# Reading mutations in an antibody against a DUF1902 protein

The starting design is an antibody Fv that sits against helices, loops and a strand of a DUF1902 domain-containing protein from Campylobacterales. All structures and binding outcomes here are computed predictions, not laboratory measurements.

Target: MPAIFTANVEESDNDTWVIRLTDTEDTRQVICKDMDDFSKQLALMSEDYGSDIEVQWSKDDDVTDEHFYELHQQMAKIKEDLDLDD

Starting design: VH: EVQLVQSGAEVKKPGASVKVSCKASGYRFEIYPMHWVRQAPGQGLEWIGGIRLLNDEIKYRQKFQGRVTMTADTSTSTVYMELSSLRSEDTAVYYCARGNRIINPFRIRSAGVVWGQGTLVTVSS VL: DVQVTQSPSSLSASVGDRVTITCRSSQSILNHRGRSTLSWYLHKPGKAPQLLIYEVSNRASGVPDRFSGSGSGTDFTLTISSLQPEDFATYYCMQGLGTTGTFGQGTKVEIK

In silico complex, binder last:
């Protein structure tokens, strides 16, 4: 069974958004300012895992369409290792 | 494909230094820590040290402290290990190693550890 | 530094045998989830070491069910339930690759 991390998109101050990344196994949590930060924090938080990890995405109801679009644009720019089971 | 390609074999005299390189490709270099491990003839594997590239945290095994230096060049995706004041017992195959993880925004999958091909360092008079 | 000691240093076995290798760490090293960082590797001459078991008992991807790990605290065991021809190799336990790593001295499993 993979370990579960959650990633919740939230509105923040000054017309910004953040991603709340949570490791559900130990309740560690970090706030990521963008997708690049998210990728780095995910790598750090999972560094000592040997198991597979699944990231379950969600968003708060008040996340604007504009911000959600920005998230997806950033996500599309992220290049990672090849996903063998995609 | 994740690959670690190391520099070629070296022959050194006692007291000299050696610098071995490990060039990484196929992944985001800065995200994953890199380790150096060696194996002397007839001996087991021995961890030398590691560098966490995300924050430049470097740790060495105590017996190598003061003789080993690890550095990284992000522009060439290369990690270096330099061992000084060489002795005959430093004769070994030196490996760089990284966990073989596939990371995207939705999952991380583990496929073991990726090792470089090894670099033979021979220390002889 | 953590010291890691394996036993035995070598053993002879036949195909089909149950093989048990033990590992003792001088101190208990846990990750931030409170789980031991103990792993097991297989090494054949001329090849890079292959990860078998991580976090004491979890098989790495592609590792056959005949390999199992157990243990707690400072004492750990690798078991090969039915030795196969490809399993003749040297086995290492190792604590952690994330911050510091220490290999045991190895256990050579030879054909009888």
């Amino acid at each position: 069974m993979p370990a579960i991390f959650t990633a919740n998109v939230e509105e923040s101050d000054n017309d910004t958004w953040v991603i709340r990344l949570t490791d559900t196994e130990d309740t560690r949590q970090v706030i990521c300012k963008d997708m690049d930060d998210f990728s780095k924090q995910l790598a750090l938080m999972s560094e000592d895992y040997g198991s597979d990890i699944e990231v379950q995405w969600s968003k708060d109801d008040d996340v604007t369409d504009e911000h959600f679009y920005e998230l997806h644009q950033q996500m599309a720019k992220i290049k990672e290792d090849l996903d063998l089971d995609d | 494909e994740v690959q670690l390609v190391q520099s070629g074999a070296e022959v050194k005299k006692p007291g000299a230094s050696v610098k071995v390189s490990c060039k990484a490709s196929g992944y985001r270099f800065e995200i994953y820590p890199m380790h150096w491990v060696r194996q002397a003839p007839g001996q087991g594997l021995e961890w030398i040290g590691g560098i966490r590239l995300l924050n430049d945290e470097i740790k060495y095994r105590q017996k190598f402290q003061g003789r080993v230096t690890m550095t990284a060049d992000t522009s060439t995706s290369t990690v270096y290990m330099e061992l000084s004041s060489l002795r005959s017992e430093d004769t070994a195959v030196y490996y760089c190693a990284r966990g073989n993880r596939i990371i995207n925004p939705f999952r991380i999958r583990s496929a073991g550890v990726v090792w470089g091909q090894g670099t033979l360092v021979t220390v002889s008079s | 530094d953590v010291q890691v000691t394996q036993s035995p240093s070598s053993l002879s076995a036949s195909v089909g045998d149950r093989v048990t290798i033990t590992c003792r760490s001088s101190q208990s090293i846990l990750n931030h989830r409170g789980r031991s960082t103990l792993s097991w590797y297989l090494h054949k001459p001329g090849k890079a070491p292959q990860l078998l078991i991580y976090e004491v008992s979890n098989r790495a991807s592609g590792v056959p069910d005949r390999f199992s790990g157990s243990g707690s605290g400072t004492d750990f065991t690798l078991t090969i339930s039915s030795l196969q021809p490809e399993d003749f190799a040297t086995y290492y336990c190792m604590q952690g690759l994330g911050t510091t790593g220490t290999f045991g001295q190895g256990t050579k499993v030879e054909i009888k």

H: and L: mark the antibody's heavy and light chains; target residues have no prefix. Numbering runs sequentially along each chain.

CDR-H3 makes backbone hydrogen bonds with Ile53, Val55 and Trp57. The other heavy loops meet the helix spanning Asp36 to Glu47, while CDR-L1 lies near Asp48 and Tyr49. Each step is compared with the incumbent, the best design so far.

## Step 1

H:Leu54 packs against Lys40 and Leu44, and H:Pro105 against Met35 and Met75. What is the expected binding outcome of H:Leu54Val/H:Pro105Leu?

Result: Likely much improved, and both mutations carry forward. Valine keeps the same partners. H:Leu105 retains a backbone hydrogen bond to Trp57 and adds Phe38, Ile78, Lys79 and Leu82. Filling this largely hydrophobic patch probably helps, though neither mutation is tested alone.

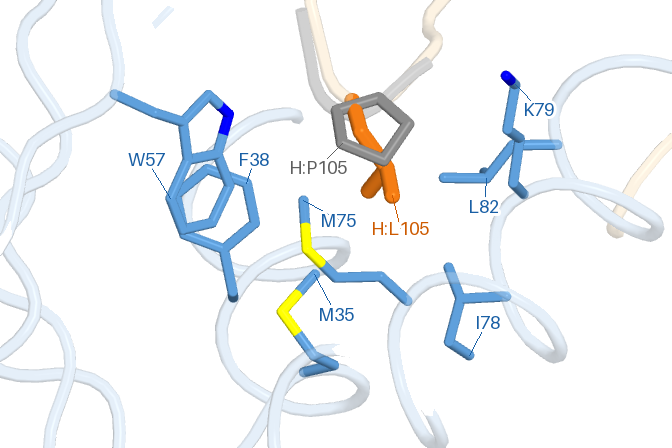
H:Pro105Leu near Met35, Phe38 and Met75, with the old side chain gray, the new one orange and target residues blue. Dashes in these pictures mark polar contacts in a single prediction; the description keeps to bonds found in a majority of the models.

## Step 2

H:Ile31 touches Lys40; L:His32 touches Arg28 and Asp48. Where does H:Ile31Asn/L:His32Lys stand against the incumbent?

Result: Far behind in predicted binding. Asparagine hydrogen-bonds to Ser39 and contacts Lys40 and Ala43, while lysine puts positive charge beside Arg28. Repulsion may contribute, but the two effects cannot be separated.

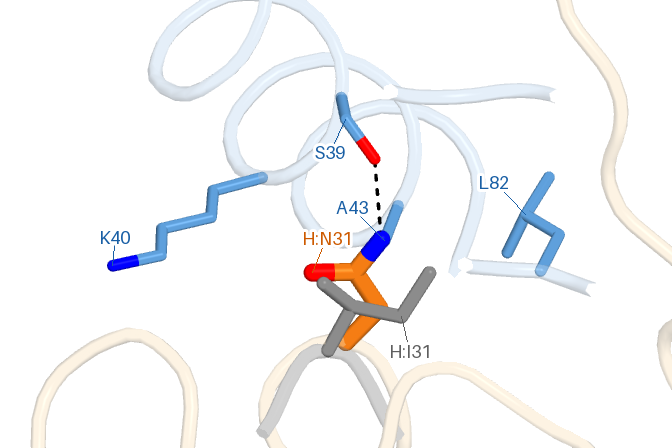
H:Ile31Asn beside Ser39, Lys40 and Ala43.

## Step 3

L:Arg33 hydrogen-bonds to the Asp48 backbone and rests on Tyr49. Is weaker binding predicted for L:Arg33Leu?

Result: No, better binding is predicted, and leucine is kept. It lies against Glu25, while H:Val2 gains Leu84 and H:Arg28 gains Ile78 and Asp81. The benefit may be indirect, since local contacts do not explain it.

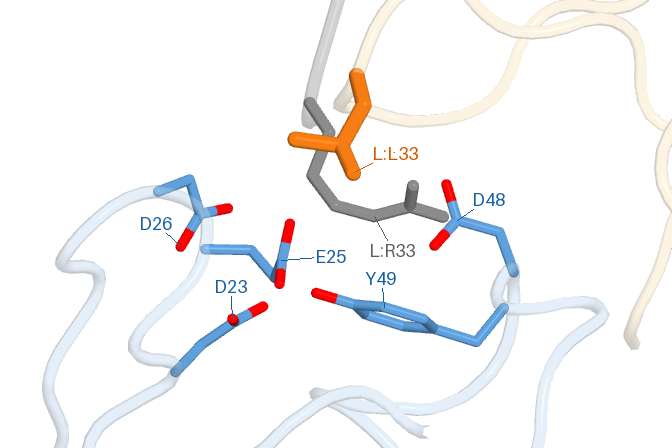
L:Arg33Leu with Glu25, Asp48 and Tyr49.

## Step 4

H:Arg107 grazes Ile53 through Val55, L:Asn31 touches Asp48, and L:Leu33 touches Glu25. L:His32 hydrogen-bonds to Asp26, Arg28, Asp48 and Tyr49. Does H:Arg107Ser/L:Asn31Tyr/L:His32Arg/L:Leu33Arg sacrifice modelled binding strength?

Result: Yes, predicted strength falls sharply. Serine still makes little contact, and tyrosine covers Asp48 through Gly50. Both new arginines form salt bridges, but L:Arg32 also approaches the positive Arg28. Losing histidine's network or enlarging L:Asn31 could be responsible.

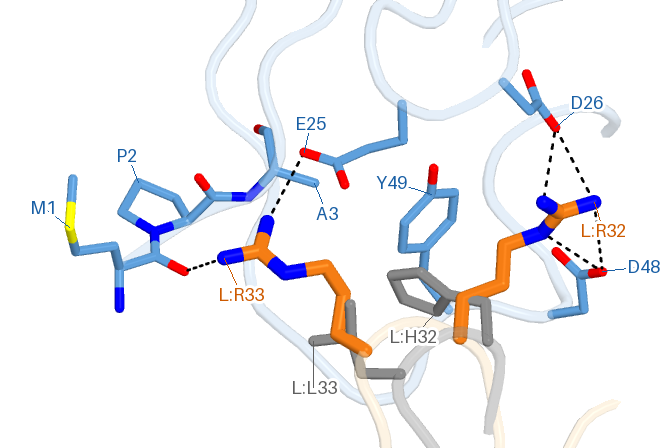
L:His32Arg/L:Leu33Arg near Glu25, Asp26 and Asp48, with the old binder overlaid on the new pose.

## Step 5

H:Val54, in CDR-H2, rests against Lys40 and Leu44. What outcome is expected of H:Val54Asp?

Result: Predicted binding is severely impaired, and the antibody cannot be placed reliably. Despite the nearby lysine, a carboxylate probably suits this spot poorly, because leucine and the stem of lysine offer a nonpolar surface.

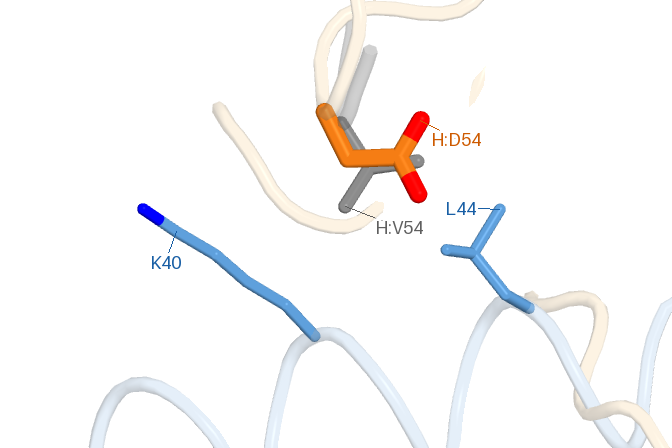
H:Val54Asp by Lys40 and Leu44, overlaid on the earlier pose.

## Step 6

H:Arg28 salt-bridges to Asp36 and contacts Ser39, Ile78 and Asp81. H:Leu105 packs against Met35, Phe38 and Met75. Where does H:Arg28Glu/H:Leu105Ala stand?

Result: Behind the incumbent, as modelled. Glutamate faces the like-charged Asp36, and alanine keeps only the backbone bond to Trp57. Both repulsion and lost hydrophobic packing are plausible costs.

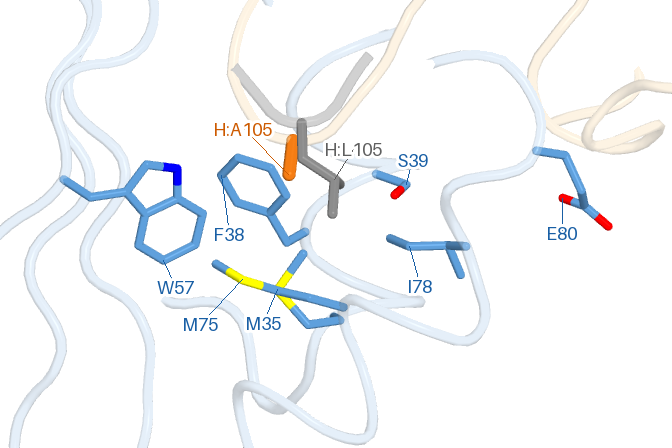
H:Leu105Ala among Met35, Phe38, Trp57 and Met75.

## Step 7

H:Tyr32, in CDR-H1, lies against Asp81 and hydrogen-bonds to it. Would H:Tyr32Asn be expected to bind less well?

Result: Yes, much weaker binding is predicted. Asparagine finds no lasting partner, and H:Val2 and H:Arg28 lose the contacts gained in step 3. The shorter side chain probably cannot brace this edge of the interface.

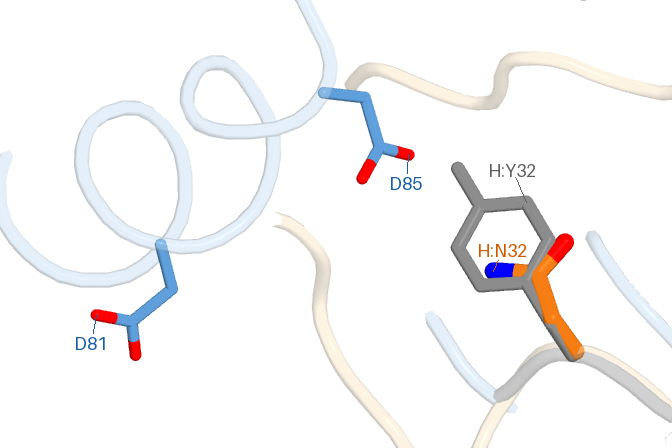
H:Tyr32Asn with Asp81 and Asp85.

## Step 8

H:Leu105 occupies the Met35 patch, H:Ile108 touches Leu42 and Ile53, L:His32 holds its hydrogen-bond network, and L:Leu97 meets Glu47 and Asp48. Does H:Leu105Pro/H:Ile108Val/L:His32Arg/L:Leu97Phe sacrifice predicted strength?

Result: Yes, computed strength drops. Proline gains Ile78 but loses Phe38 and Met75, and L:Arg32 again forms salt bridges at the price of approaching Arg28. These changes may outweigh valine's added contact with Ser46 and phenylalanine's with Tyr49.

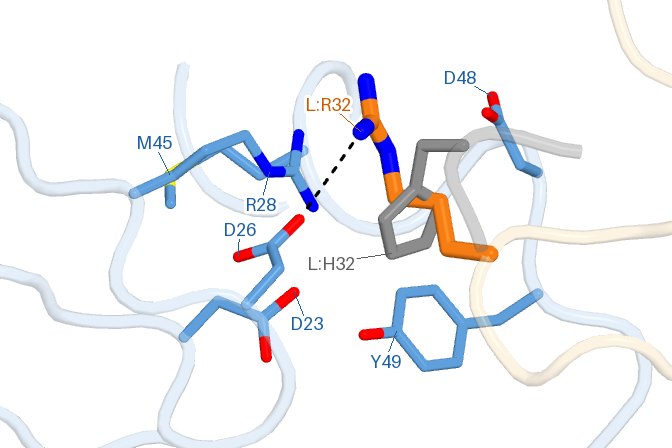
L:His32Arg among Asp26, Arg28, Asp48 and Tyr49.

## Step 9

H:Ala111 brushes Leu84, and L:Glu55 hydrogen-bonds to the Gly50 backbone. What is the expected outcome of H:Ala111Trp/L:Glu55His?

Result: Likely greatly impaired. Histidine preserves the Gly50 contacts, while tryptophan makes no stable contact with the target. Added bulk or altered charge might matter, but the contacts give no clear explanation.

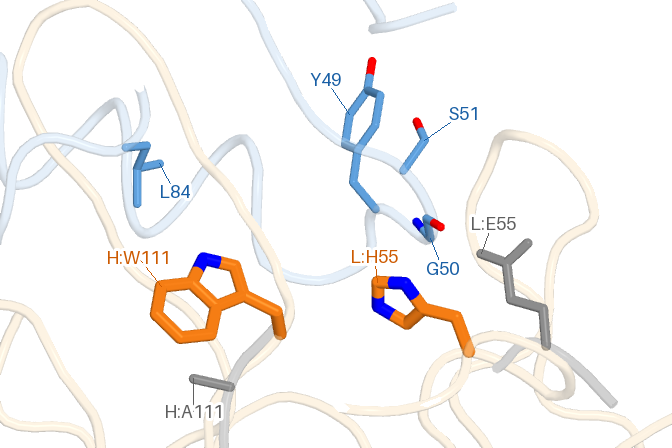
H:Ala111Trp/L:Glu55His with Gly50 and Leu84, the old binder overlaid on the new pose.

## Step 10

H:Val54 touches Lys40 and Leu44, and L:Glu55 touches Gly50. Where does H:Val54Trp/L:Glu55Thr stand?

Result: Far behind in the prediction, with no dependable binding orientation. Tryptophan may be too large against the helix, or threonine too short to reach Gly50.

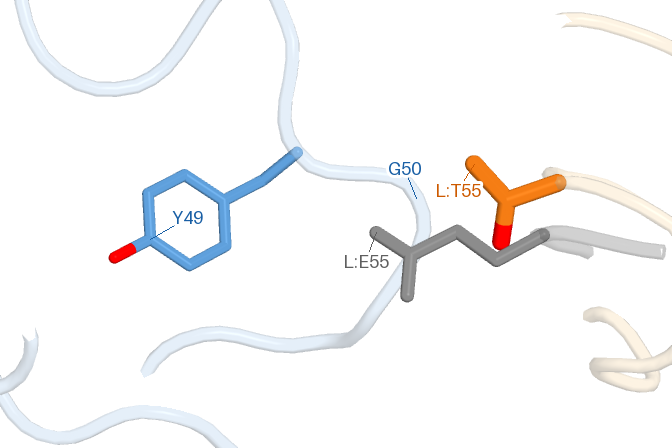
L:Glu55Thr near Tyr49 and Gly50, overlaid on the earlier pose.

## Step 11

H:Ile102 touches Asp81 and Leu82, H:Asn104 touches Glu80 and Asp81, and L:Leu33 touches Glu25. L:Thr37 has no regular target partner. Is weaker binding predicted for H:Ile102Lys/H:Asn104Gly/L:Leu33Arg/L:Thr37Phe?

Result: No, better binding is expected, and all four carry forward. The pose shifts, and H:Tyr32 leaves Asp81. Lysine salt-bridges to Asp83 and arginine to Asp26, phenylalanine covers Asp48 through Gly50, and glycine makes only glancing contact. Charge pairing and aromatic packing may both help. The returning arginine earns no individual credit, especially as leucine outperforms it in step 3.

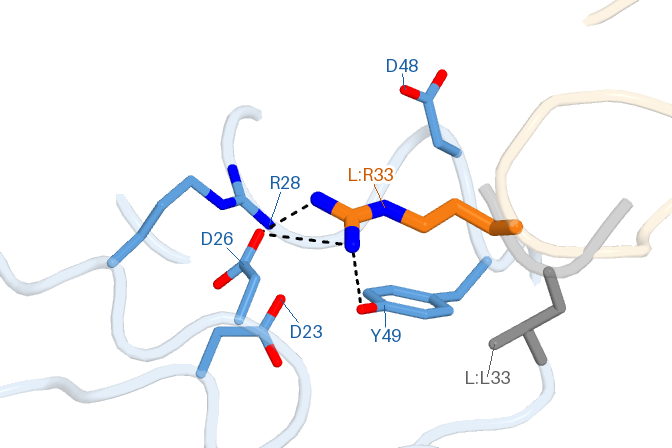
L:Leu33Arg near Asp26, Arg28 and Tyr49, with the old binder overlaid on the new pose.

## Step 12

L:Asn31 now hydrogen-bonds to the Asp48 backbone. Does L:Asn31Phe sacrifice computed strength?

Result: Yes, the predicted loss is large. Phenylalanine fails to settle on the target, L:His32 loses its Asp48 hydrogen bond, and H:Arg101 leaves Gly50. A bulky ring here probably disturbs neighbouring contacts.

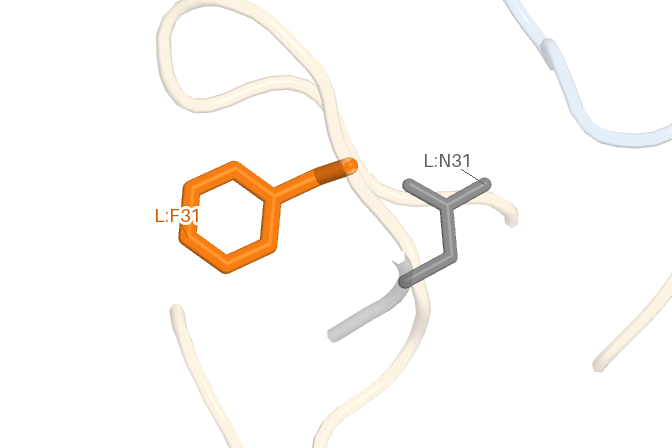
L:Asn31Phe, with the old binder overlaid on the new pose.

## Step 13

H:Arg28 pairs with Asp36, H:Ile108 touches Ser51 and Ile53, L:Glu55 holds Gly50 and Ser51, and L:Leu97 skims Glu47 and Gly50. What outcome is expected of H:Arg28Asp/H:Ile108Phe/L:Glu55Met/L:Leu97Ile?

Result: Likely much impaired, with a complex too uncertain to show contacts. Repulsion from Asp36, crowding at Ile53 and lost hydrogen bonds to Ser51 are all possible causes.

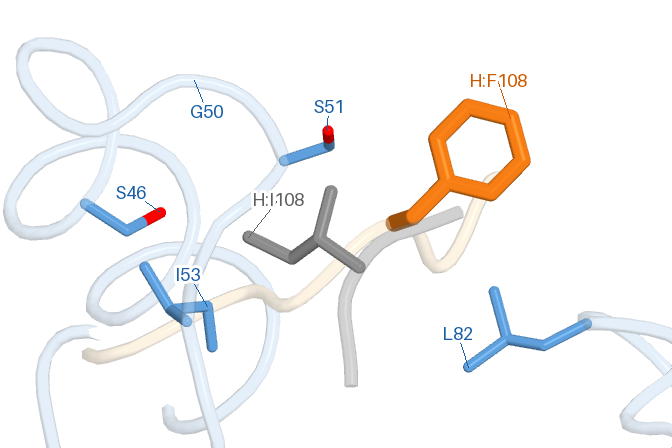
H:Ile108Phe near Ser51 and Ile53, overlaid on the earlier pose.

## Step 14

The incumbent's L:Asn31 still bonds to the Asp48 backbone. Where does L:Asn31Ser stand?

Result: About level in predicted binding, so the incumbent stays. Serine scarcely reaches Asp48, but L:His32 gains a backbone bond there. Asparagine's bond appears dispensable, suggesting that the problem in step 12 is the ring itself.

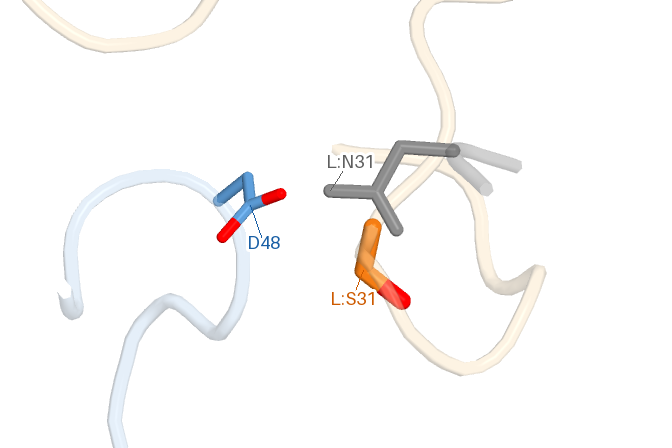
L:Asn31Ser beside Asp48.

## Step 15

L:Phe37 lies across Asp48, Tyr49 and Gly50. Would L:Phe37His be expected to bind less well?

Result: Yes, weaker binding is predicted. Histidine hydrogen-bonds to the Asp48 backbone but packs only against Tyr49, and L:Glu55 loses a bond to Ser51. Broad nonpolar coverage seems worth more here than an added polar contact.

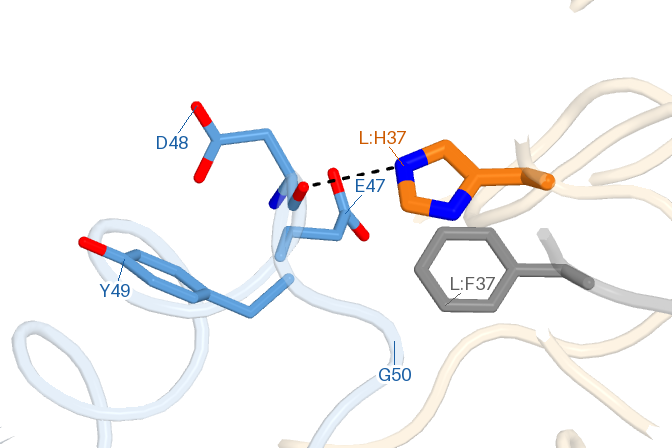
L:Phe37His with Asp48, Tyr49 and Gly50.

## What this target wants

The best design comes from step 11 and is predicted to bind far better than the start. Its net mutations are H:Leu54Val/H:Ile102Lys/H:Asn104Gly/H:Pro105Leu/L:Thr37Phe.

Final design: VH: EVQLVQSGAEVKKPGASVKVSCKASGYRFEIYPMHWVRQAPGQGLEWIGGIRLVNDEIKYRQKFQGRVTMTADTSTSTVYMELSSLRSEDTAVYYCARGNRKIGLFRIRSAGVVWGQGTLVTVSS VL: DVQVTQSPSSLSASVGDRVTITCRSSQSILNHRGRSFLSWYLHKPGKAPQLLIYEVSNRASGVPDRFSGSGSGTDFTLTISSLQPEDFATYYCMQGLGTTGTFGQGTKVEIK

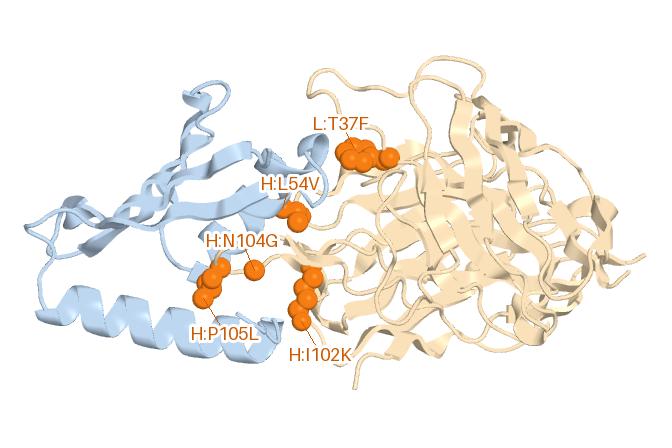
The final complex, with the target pale blue, the binder pale orange and side chains differing from the start as orange spheres.

The predictions favor a hydrophobic CDR-H3 core: H:Ile103 against the helix, H:Leu105 at Met75, H:Phe106 at Trp57 and H:Ile108 at Ile53, supported by backbone bonds to Val55 and Trp57. Around it, the positive H:Arg28, H:Arg52, H:Lys102 and H:Arg109 pair with Asp36, Glu47, Asp83 and Asp86 respectively.

They also favor a modest nonpolar residue like H:Val54, a small polar one like L:Asn31 or serine, and the nonpolar ring of L:Phe37. H:Tyr32 matters at least in the pose where it reaches Asp81.

Single mutations argue against aspartate in place of H:Val54 and a bulky ring in place of L:Asn31. With less certainty, combined mutations argue against making H:Arg28 acidic, shrinking H:Leu105, exchanging L:His32 for lysine or arginine beside the target's Arg28, and replacing L:Glu55.